Redesigning an antibody Fv against a DUF86 protein

The target was a DUF86 domain-containing protein from Archaea.

Target sequence: MSERSISMYLADMLEAVDRICDYTSEMKYSSFSENDMVVDAVLRNLEVLGEAARYVPSETRNKYAEIPWTSLVGLRNIVIHHYHGVDLENIWQIARKDLPPLRKILKAALAEQE

Starting design, numbered sequentially along each chain: VH: QVQLVQSGAEVKKPGASVKVSCRASGYTLTRSMLHWVRQAPGQGLEWMGWSNLKRGLPNYTQKFQGRVTLTTDTSINTAYMELSRLRPDDTAVYYCARLVFLEGGTYVIDPWGQGTLVTVSS VL: QSVLTQPPSASGSPGQSVTISCTGTSNIVAYGDFISWYQHHPGKAPKLMIYEDSKRLSGVPDRFSGSKSGNTASLTVSGLQAEDEADYYCNSLGFTNRMVFGGGTKLTVL

Modelled complex:
């Protein structure tokens, strides 16, 4: 896989994280859980995030081992296999707690690849 | 063949420090994540922390914050875990273990070092 | 309290099968976290047996199998042998690459 292709996937990951953080900004969980449009937008970007992470080769994953690759790839499975039983409280925690620290890490990785 | 070889057993008094070494062979230590895990007598495995040795960004559990220091000497492909202000309940076997991410979003934690017994007693 | 819960012990006779469970205290197992299983004999390093829920590491006998259903992962050891007597740990990684171990299950071969 070329360095340009790797940069594209890292950029897609960063954009997905940014969108999720922006969509849930200034919200409470109760507002999130009742807003089907925001919920659907977050779920779609979790799928994008997991799919992009899945295409990053293992050599690059180990180079940037602080990125939680296993958890990110697992997001796609959460959305695909459990969407009828999606736990919105847990999706909310991912969006508000787990993903925001990733912004800086992904920015640094992308800058190094470019 | 990839190996992690740890320093030998240590006996320490309460209040002292211990520094356990973990030498890697068959791979470059900075190309993967290294975890530290311990097991006290009669207890399960307890995760202590990891570091991305390339970028010096260690992550420890809160239990060990302020007492554990993870460092590396890249010239001899060796990582170190130093635990300070030892207490008798720090008596345990200490392991280093390599985490490698695989294709398809999986990981393995392999190999493990052979373990280093640290005994803290008067 | 552990994020991954295992029974403290399990037992079986030679030739039988035993299943060890590993249940998350939340949806951690169900969220696509991959579960690994380690065999630990006293005085030795832990040995990776199963990764990605059900994949055996090269050299691990096929009598060891892993599965996951809902929020519970399982290790099944069939055709029990005396050497299988050990502690068994499940493991996952969290979003900070934090290693999460179950409490361990002591398997006794009767």
């Amino acid at each position: 896989m070329s360095e340009r292709s790797i940069s594209m996937y890292l950029a897609d990951m960063l954009e997905a994280v940014d969108r999720i953080c922006d969509y849930t900004s200034e919200m409470k969980y109760s507002s999130f859980s009742e807003n089907d449009m925001v919920v659907d937008a977050v779920l779609r970007n979790l799928e994008v995030l997991g799919e992009a992470a899945r295409y990053v080769p293992s050599e690059t994953r180990n180079k940037y081992a602080e990125i939680p690759w296993t958890s990110l790839v697992g997001l796609r499975n959460i959305v695909i296999h459990h969407y009828h039983g999606v736990d919105l409280e847990n999706i909310w925690q991912i969006a508000r707690k787990d993903l925001p620290p990733l912004r800086k890490i992904l920015k640094a990785a992308l800058a190094e690849q470019e | 063949q990839v190996q992690l070889v740890q320093s030998g057993a240590e006996v320490k008094k309460p209040g002292a420090s211990v520094k356990v070494s973990c030498r890697a062979s068959g791979y470059t230590l900075t190309r993967s994540m290294l975890h530290w895990v311990r097991q006290a007598p009669g207890q399960g495995l307890e995760w202590m922390g990891w570091s991305n040795l390339k970028r010096g960004l260690p992550n420890y559990t809160q239990k060990f914050q302020g007492r554990v220091t993870l460092t590396t000497d890249t010239s001899i492909n060796t990582a170190y875990m130093e635990l300070s202000r030892l207490r008798p309940d720090d008596t345990a076997v200490y392991y280093c273990a390599r985490l490698v991410f695989l294709e398809g979003g999986t990981y393995v934690i392999d190999p493990w070092g052979q373990g280093t017994l640290v005994t803290v007693s008067s | 309290q552990s994020v991954l819960t295992q029974p403290p012990s399990a037992s079986g006779s030679p030739g039988q099968s035993v299943t060890i469970s590993c249940t998350g205290t939340s949806n951690i197992v169900a969220y696509g976290d991959f579960i690994s299983w380690y065999q630990h004999h006293p005085g030795k390093a832990p040995k990776l047996m199963i990764y990605e829920d059900s994949k055996r590491l090269s050299g691990v006998p096929d009598r060891f199998s892993g599965s996951k259903s809902g929020n519970t992962a399982s290790l099944t050891v069939s055709g029990l042998q005396a050497e299988d007597e050990a502690d068994y740990y499940c493991n996952s990684l969290g979003f900070t690459n934090r290693m999460v171990f179950g409490g361990g299950t002591k398997l006794t071969v009767l």

All structures and effects described here were computed, and none was measured experimentally.

Step 1. The changes were VH N52Q/L102M and VL L93V. VH N52 hydrogen-bonded to target E66, the VH L102 backbone bonded to target R61, and VL L93 grazed target S71. The variant was predicted to bind more weakly. VH M102 and VL V93 behaved like their predecessors, but VH Q52 lost the bond to target E66, perhaps because its longer side chain misplaced the amide.

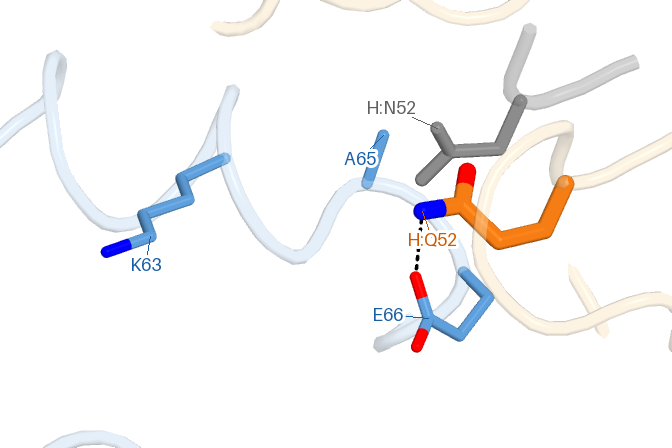
VH N52Q beside target K63, A65 and E66, with the old side chain gray, the new one orange and target residues blue. In every panel, a dashed line is a polar contact in that particular model; a bond that most other predictions lack is treated as absent in the text.

Step 2. VH R55I came with VL F95L/N97T. VH R55 formed a salt bridge with target E66, bonded to the K63 backbone and lay against Y64. VL F95 nestled among target P68, S71, L72, L75, I94 and D98, while VL N97 bonded to the backbone of target A65 and E66. Predicted affinity fell sharply. No reliable complex emerged, so the cost of removing a charge, a ring and an amide could not be apportioned.

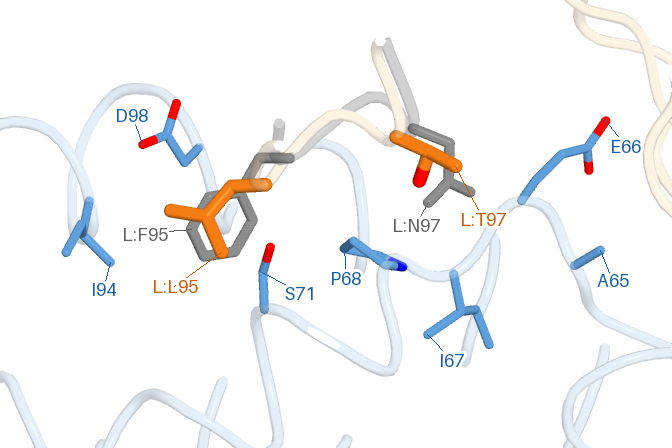
VL F95L/N97T with target A65, E66, P68, S71, I94 and D98.

Step 3. In VH G104Y/Y107L, the original glycine skimmed target R61 and V73, and the original tyrosine rested on target T70. The pair was computed to be strongly unfavorable. VH Y104 only brushed target S58, and VH L107 hardly reached T70. Nearby, VH L102 traded its bond to target R61 for one to S58, and VH E103 lost its bonds to S58, suggesting that CDR-H3 had shifted.

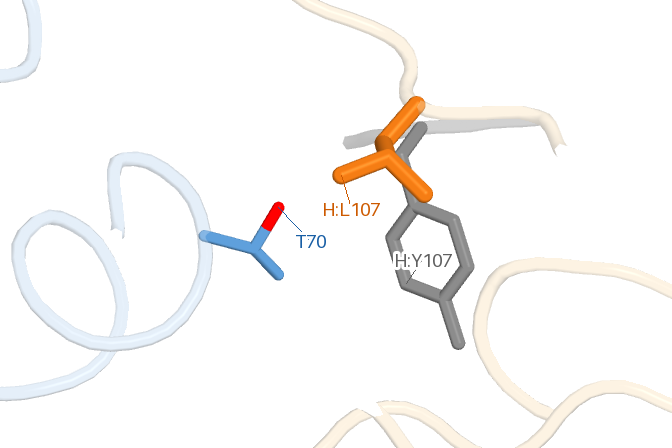
VH Y107L next to target T70.

Step 4. VH F101V/Y107S replaced two aromatic residues. VH F101 lay against target R61, N62, A65 and W69, its backbone bonded to N62, and VH Y107 leaned on target T70. This design was predicted to bind worse. VH V101 gained target S58 but lost its packing against A65 and W69, and VH S107 held T70 through a backbone bond. New backbone bonds elsewhere apparently did not offset the missing rings and the lost bonds of VH L102 and E103.

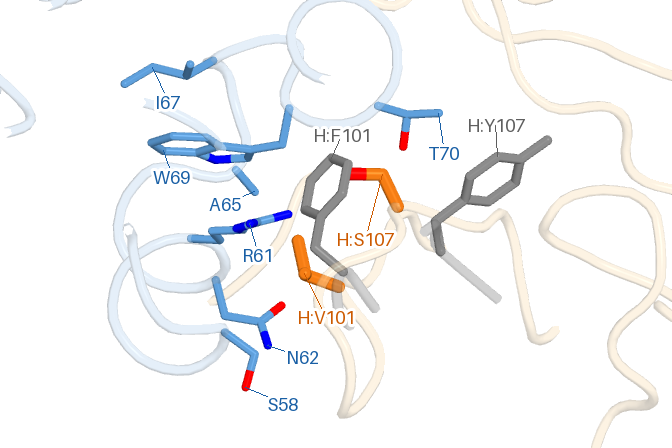
VH F101V/Y107S with target S58, R61, N62, A65, W69 and T70.

Step 5. VH L99P and VL N27S altered peripheral residues: the leucine grazed target N62, and the asparagine grazed target D87 and N90. The combination was predicted to be highly deleterious. Its binding mode was uncertain, and such faint contacts did not explain the loss. Proline may have distorted the base of CDR-H3.

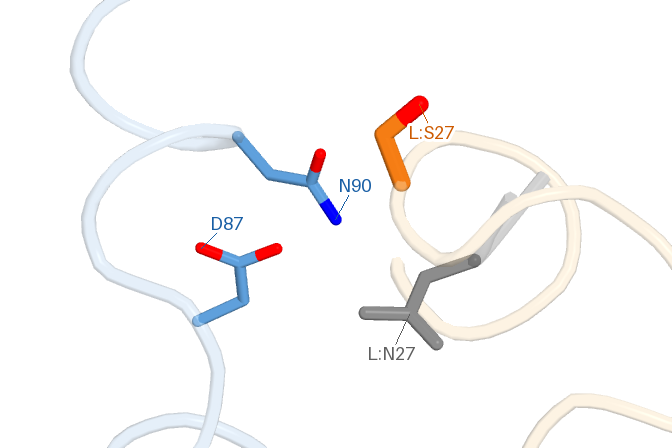
VL N27S near target D87 and N90.

Step 6. VH R55D/F101L changed the arginine paired with target E66 and the ring lying against target R61, N62, A65 and W69. The result was predicted to bind much more weakly. It could not be placed reliably on the target. Aspartate would be expected to repel target E66, and leucine lacks a flat aromatic face, so either might have contributed.

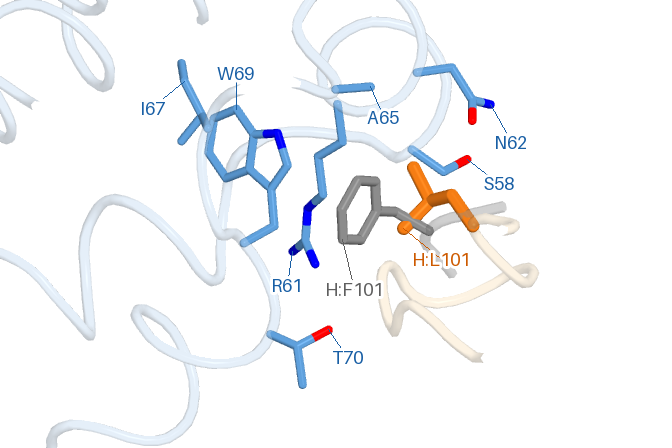
VH F101L with target R61, N62, A65 and W69.

Step 7. VH R31Y was joined by VL F95W. The arginine only brushed target N62, and the phenylalanine sat in the largely nonpolar patch around target P68, L72, L75 and I94. Predicted affinity rose, and this became the working design. VL W95 retained the old contacts and also reached target L99, while VH Y31 settled against target K63, although VH L102 lost its bond to target R61. The larger indole probably filled the patch better, but its share of the gain was not isolated.

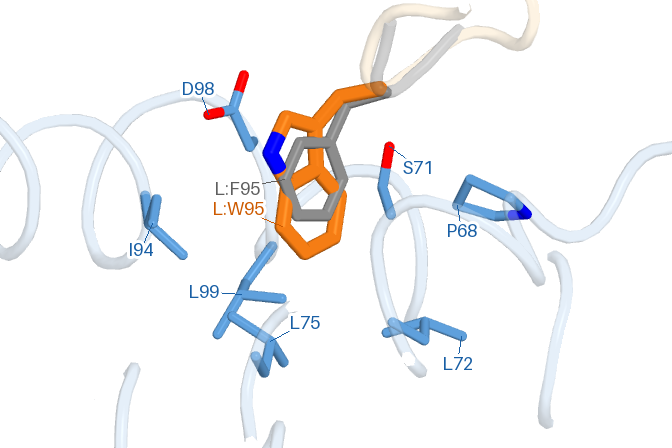
VL F95W among target P68, S71, L72, L75, I94, D98 and L99.

Step 8. VH L99M/F101V/L102E fell entirely within CDR-H3. VH L99 skimmed target N62, VH L102 skimmed target S58 and R61, and VH F101 spanned target R61, N62, A65 and W69. The variant was predicted to bind far worse than the working design. VH M99 made no lasting contact, and the VH E102 backbone bonded to target R61. VH V101 no longer packed against target N62 or A65, again suggesting that valine was too small for this surface.

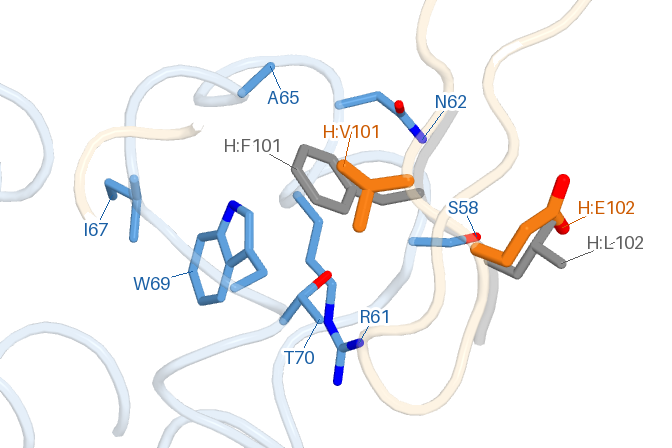
VH F101V/L102E with target S58, R61, N62, A65 and W69.

Step 9. VH Y107K and VL N27D introduced charges where the tyrosine rested on target T70 and the asparagine grazed target D87. Together they were computed to be very unfavorable. The model found no dependable arrangement. Losing the ring, or placing an acid near target D87, could have been responsible.

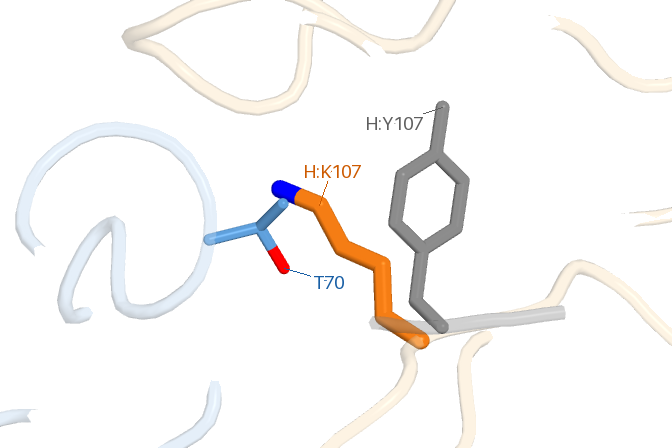
VH Y107K beside target T70.

Step 10. VH L57Y/P58I/T106G replaced residues that had no persistent contact with the target. The design was predicted to bind more tightly and became the working design. VH Y57 lay against target E66 and I105, VH I58 stayed clear, and VH G106 brushed target T70. VH R55 now also packed against target E66, and the backbones of VH L102 and E103 bonded to target R61, while packing of VH Y31 on target K63 and VL F34 on target T70 was lost. The new ring and a resettled CDR-H3 may both have helped.

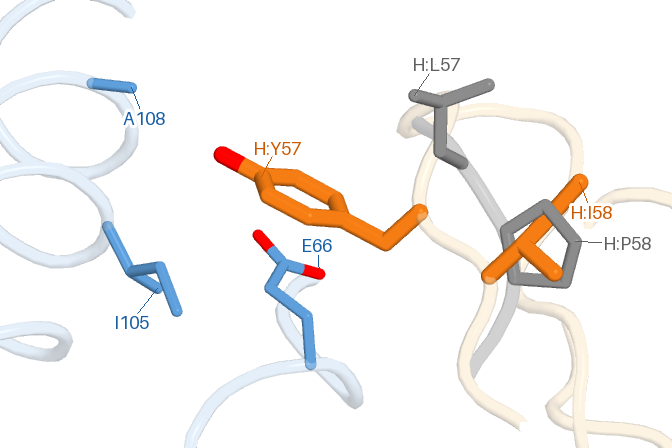
VH L57Y/P58I near target E66, I105 and A108.

Step 11. VH Y107W accompanied VL Y31V/L93H. VH Y107 leaned on target T70, VL Y31 lay against target I78 and H81, and VL L93 grazed target T70 and S71. Predicted affinity fell steeply. With no trustworthy complex, the cause remained open: valine may have been too short, or the new rings may have crowded the space near target T70.

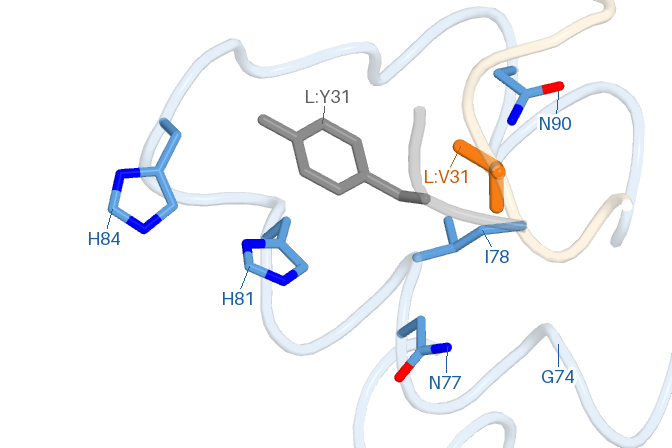
VL Y31V, laid onto the working design's pose, near target I78 and H81.

Step 12. The changes were VH Y31Q/F101H/G105E. VH Y31 now only skimmed target N62, VH F101 still spanned target R61, N62, A65 and W69, and the VH G105 backbone bonded to target T70. The set was predicted to be strongly deleterious. VH Q31 remained peripheral, and VH E105 lost hold of the target. VH H101 bonded to target S58 and R61 but gave up packing against N62, A65 and W69, while VH Y107 moved onto target R61 and W69. The loop seemingly rearranged, perhaps because it needed glycine's flexibility or a nonpolar ring.

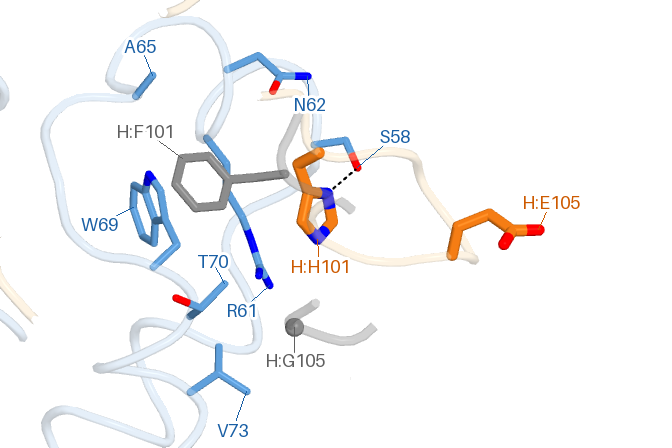
VH F101H/G105E with target S58, R61, N62, A65, W69 and T70.

Step 13. VH L99S was combined with VL N97K. The leucine brushed target N62, and the asparagine bonded to the target A65 backbone. This variant was predicted to bind much worse. Neither new residue kept a stable contact, and VH L102 and E103 lost bonds to target R61 and S58. Lysine probably could not reproduce the short amide's geometry, and VH L99 may have been supporting its loop.

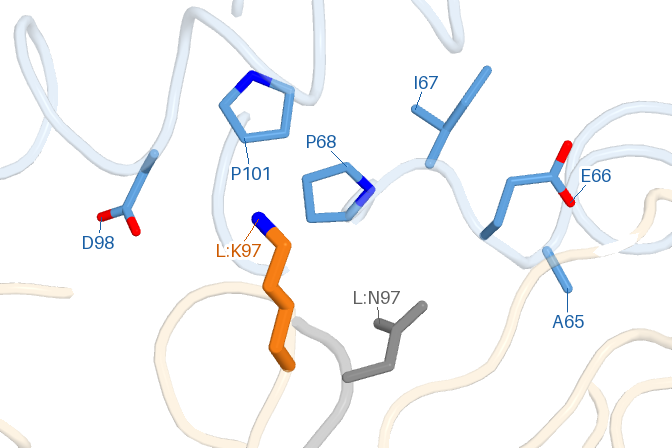
VL N97K near target A65, E66, P68 and D98.

Step 14. VH R55Y/E103Q removed two charges. VH R55 formed salt bridges with target E66 and E112 and lay against Y64 and E66, while VH E103 packed against target P57 and S58 and bonded to S58 and R61. The pair was computed to be highly unfavorable. VH Y55 kept the packing and hydrogen-bonded to target E112, but the salt bridges were gone. VH Q103 bonded instead to the backbone of target R54, V56 and S58. Lost charge pairing was a plausible cause, though neither change was tested alone.

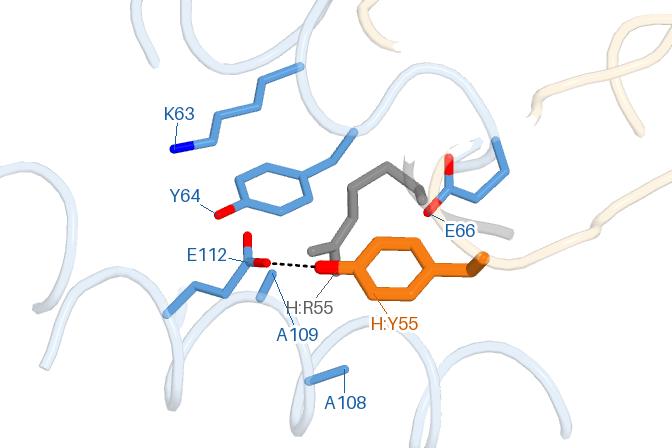
VH R55Y with target Y64, E66 and E112.

The best design came from step 10 and carried VH R31Y/L57Y/P58I/T106G and VL F95W. It was predicted to bind far more tightly than the starting design, with a confidently modelled interface.

Final design: VH: QVQLVQSGAEVKKPGASVKVSCRASGYTLTYSMLHWVRQAPGQGLEWMGWSNLKRGYINYTQKFQGRVTLTTDTSINTAYMELSRLRPDDTAVYYCARLVFLEGGGYVIDPWGQGTLVTVSS VL: QSVLTQPPSASGSPGQSVTISCTGTSNIVAYGDFISWYQHHPGKAPKLMIYEDSKRLSGVPDRFSGSKSGNTASLTVSGLQAEDEADYYCNSLGWTNRMVFGGGTKLTVL

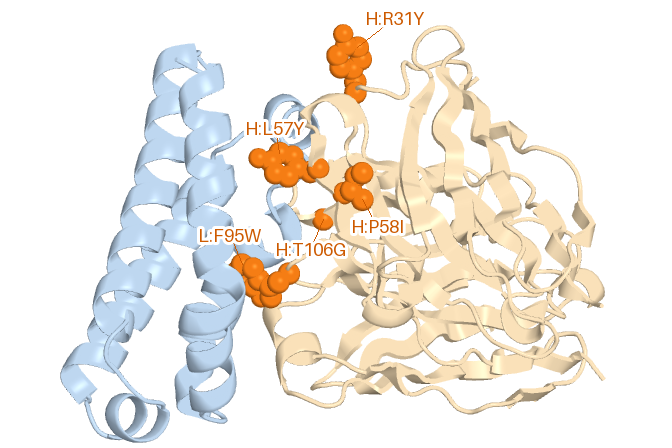
The whole final complex, with the target pale blue, the binder pale orange and side chains differing from the start as orange spheres.

For this target, the predictions favored aromatic rings on several surfaces: VL W95 in the patch around target L72, L75, I94 and L99, VH F101 across target R61 to W69, VH Y107 on target T70, and VL Y31 on target I78 and H81. Around target E66 they favored a positive VH R55, which also reached E112, a short amide at VH N52, and packing from VH W50 and Y57. VL N97 supplied an amide for the target A65 backbone, while VH L102, E103 and G105 held target S58, R61 and T70 through hydrogen bonds, many from their own backbones.

The predictions argued against removing the charge of VH R55, putting smaller or polar residues at VH F101, and replacing VH Y107, L99 or G105 or VL N97. Because changes always came in groups, these preferences were inferences. The favored designs preserved the central contacts, enlarged a ring that was already well placed, and added rings at the edge of the interface.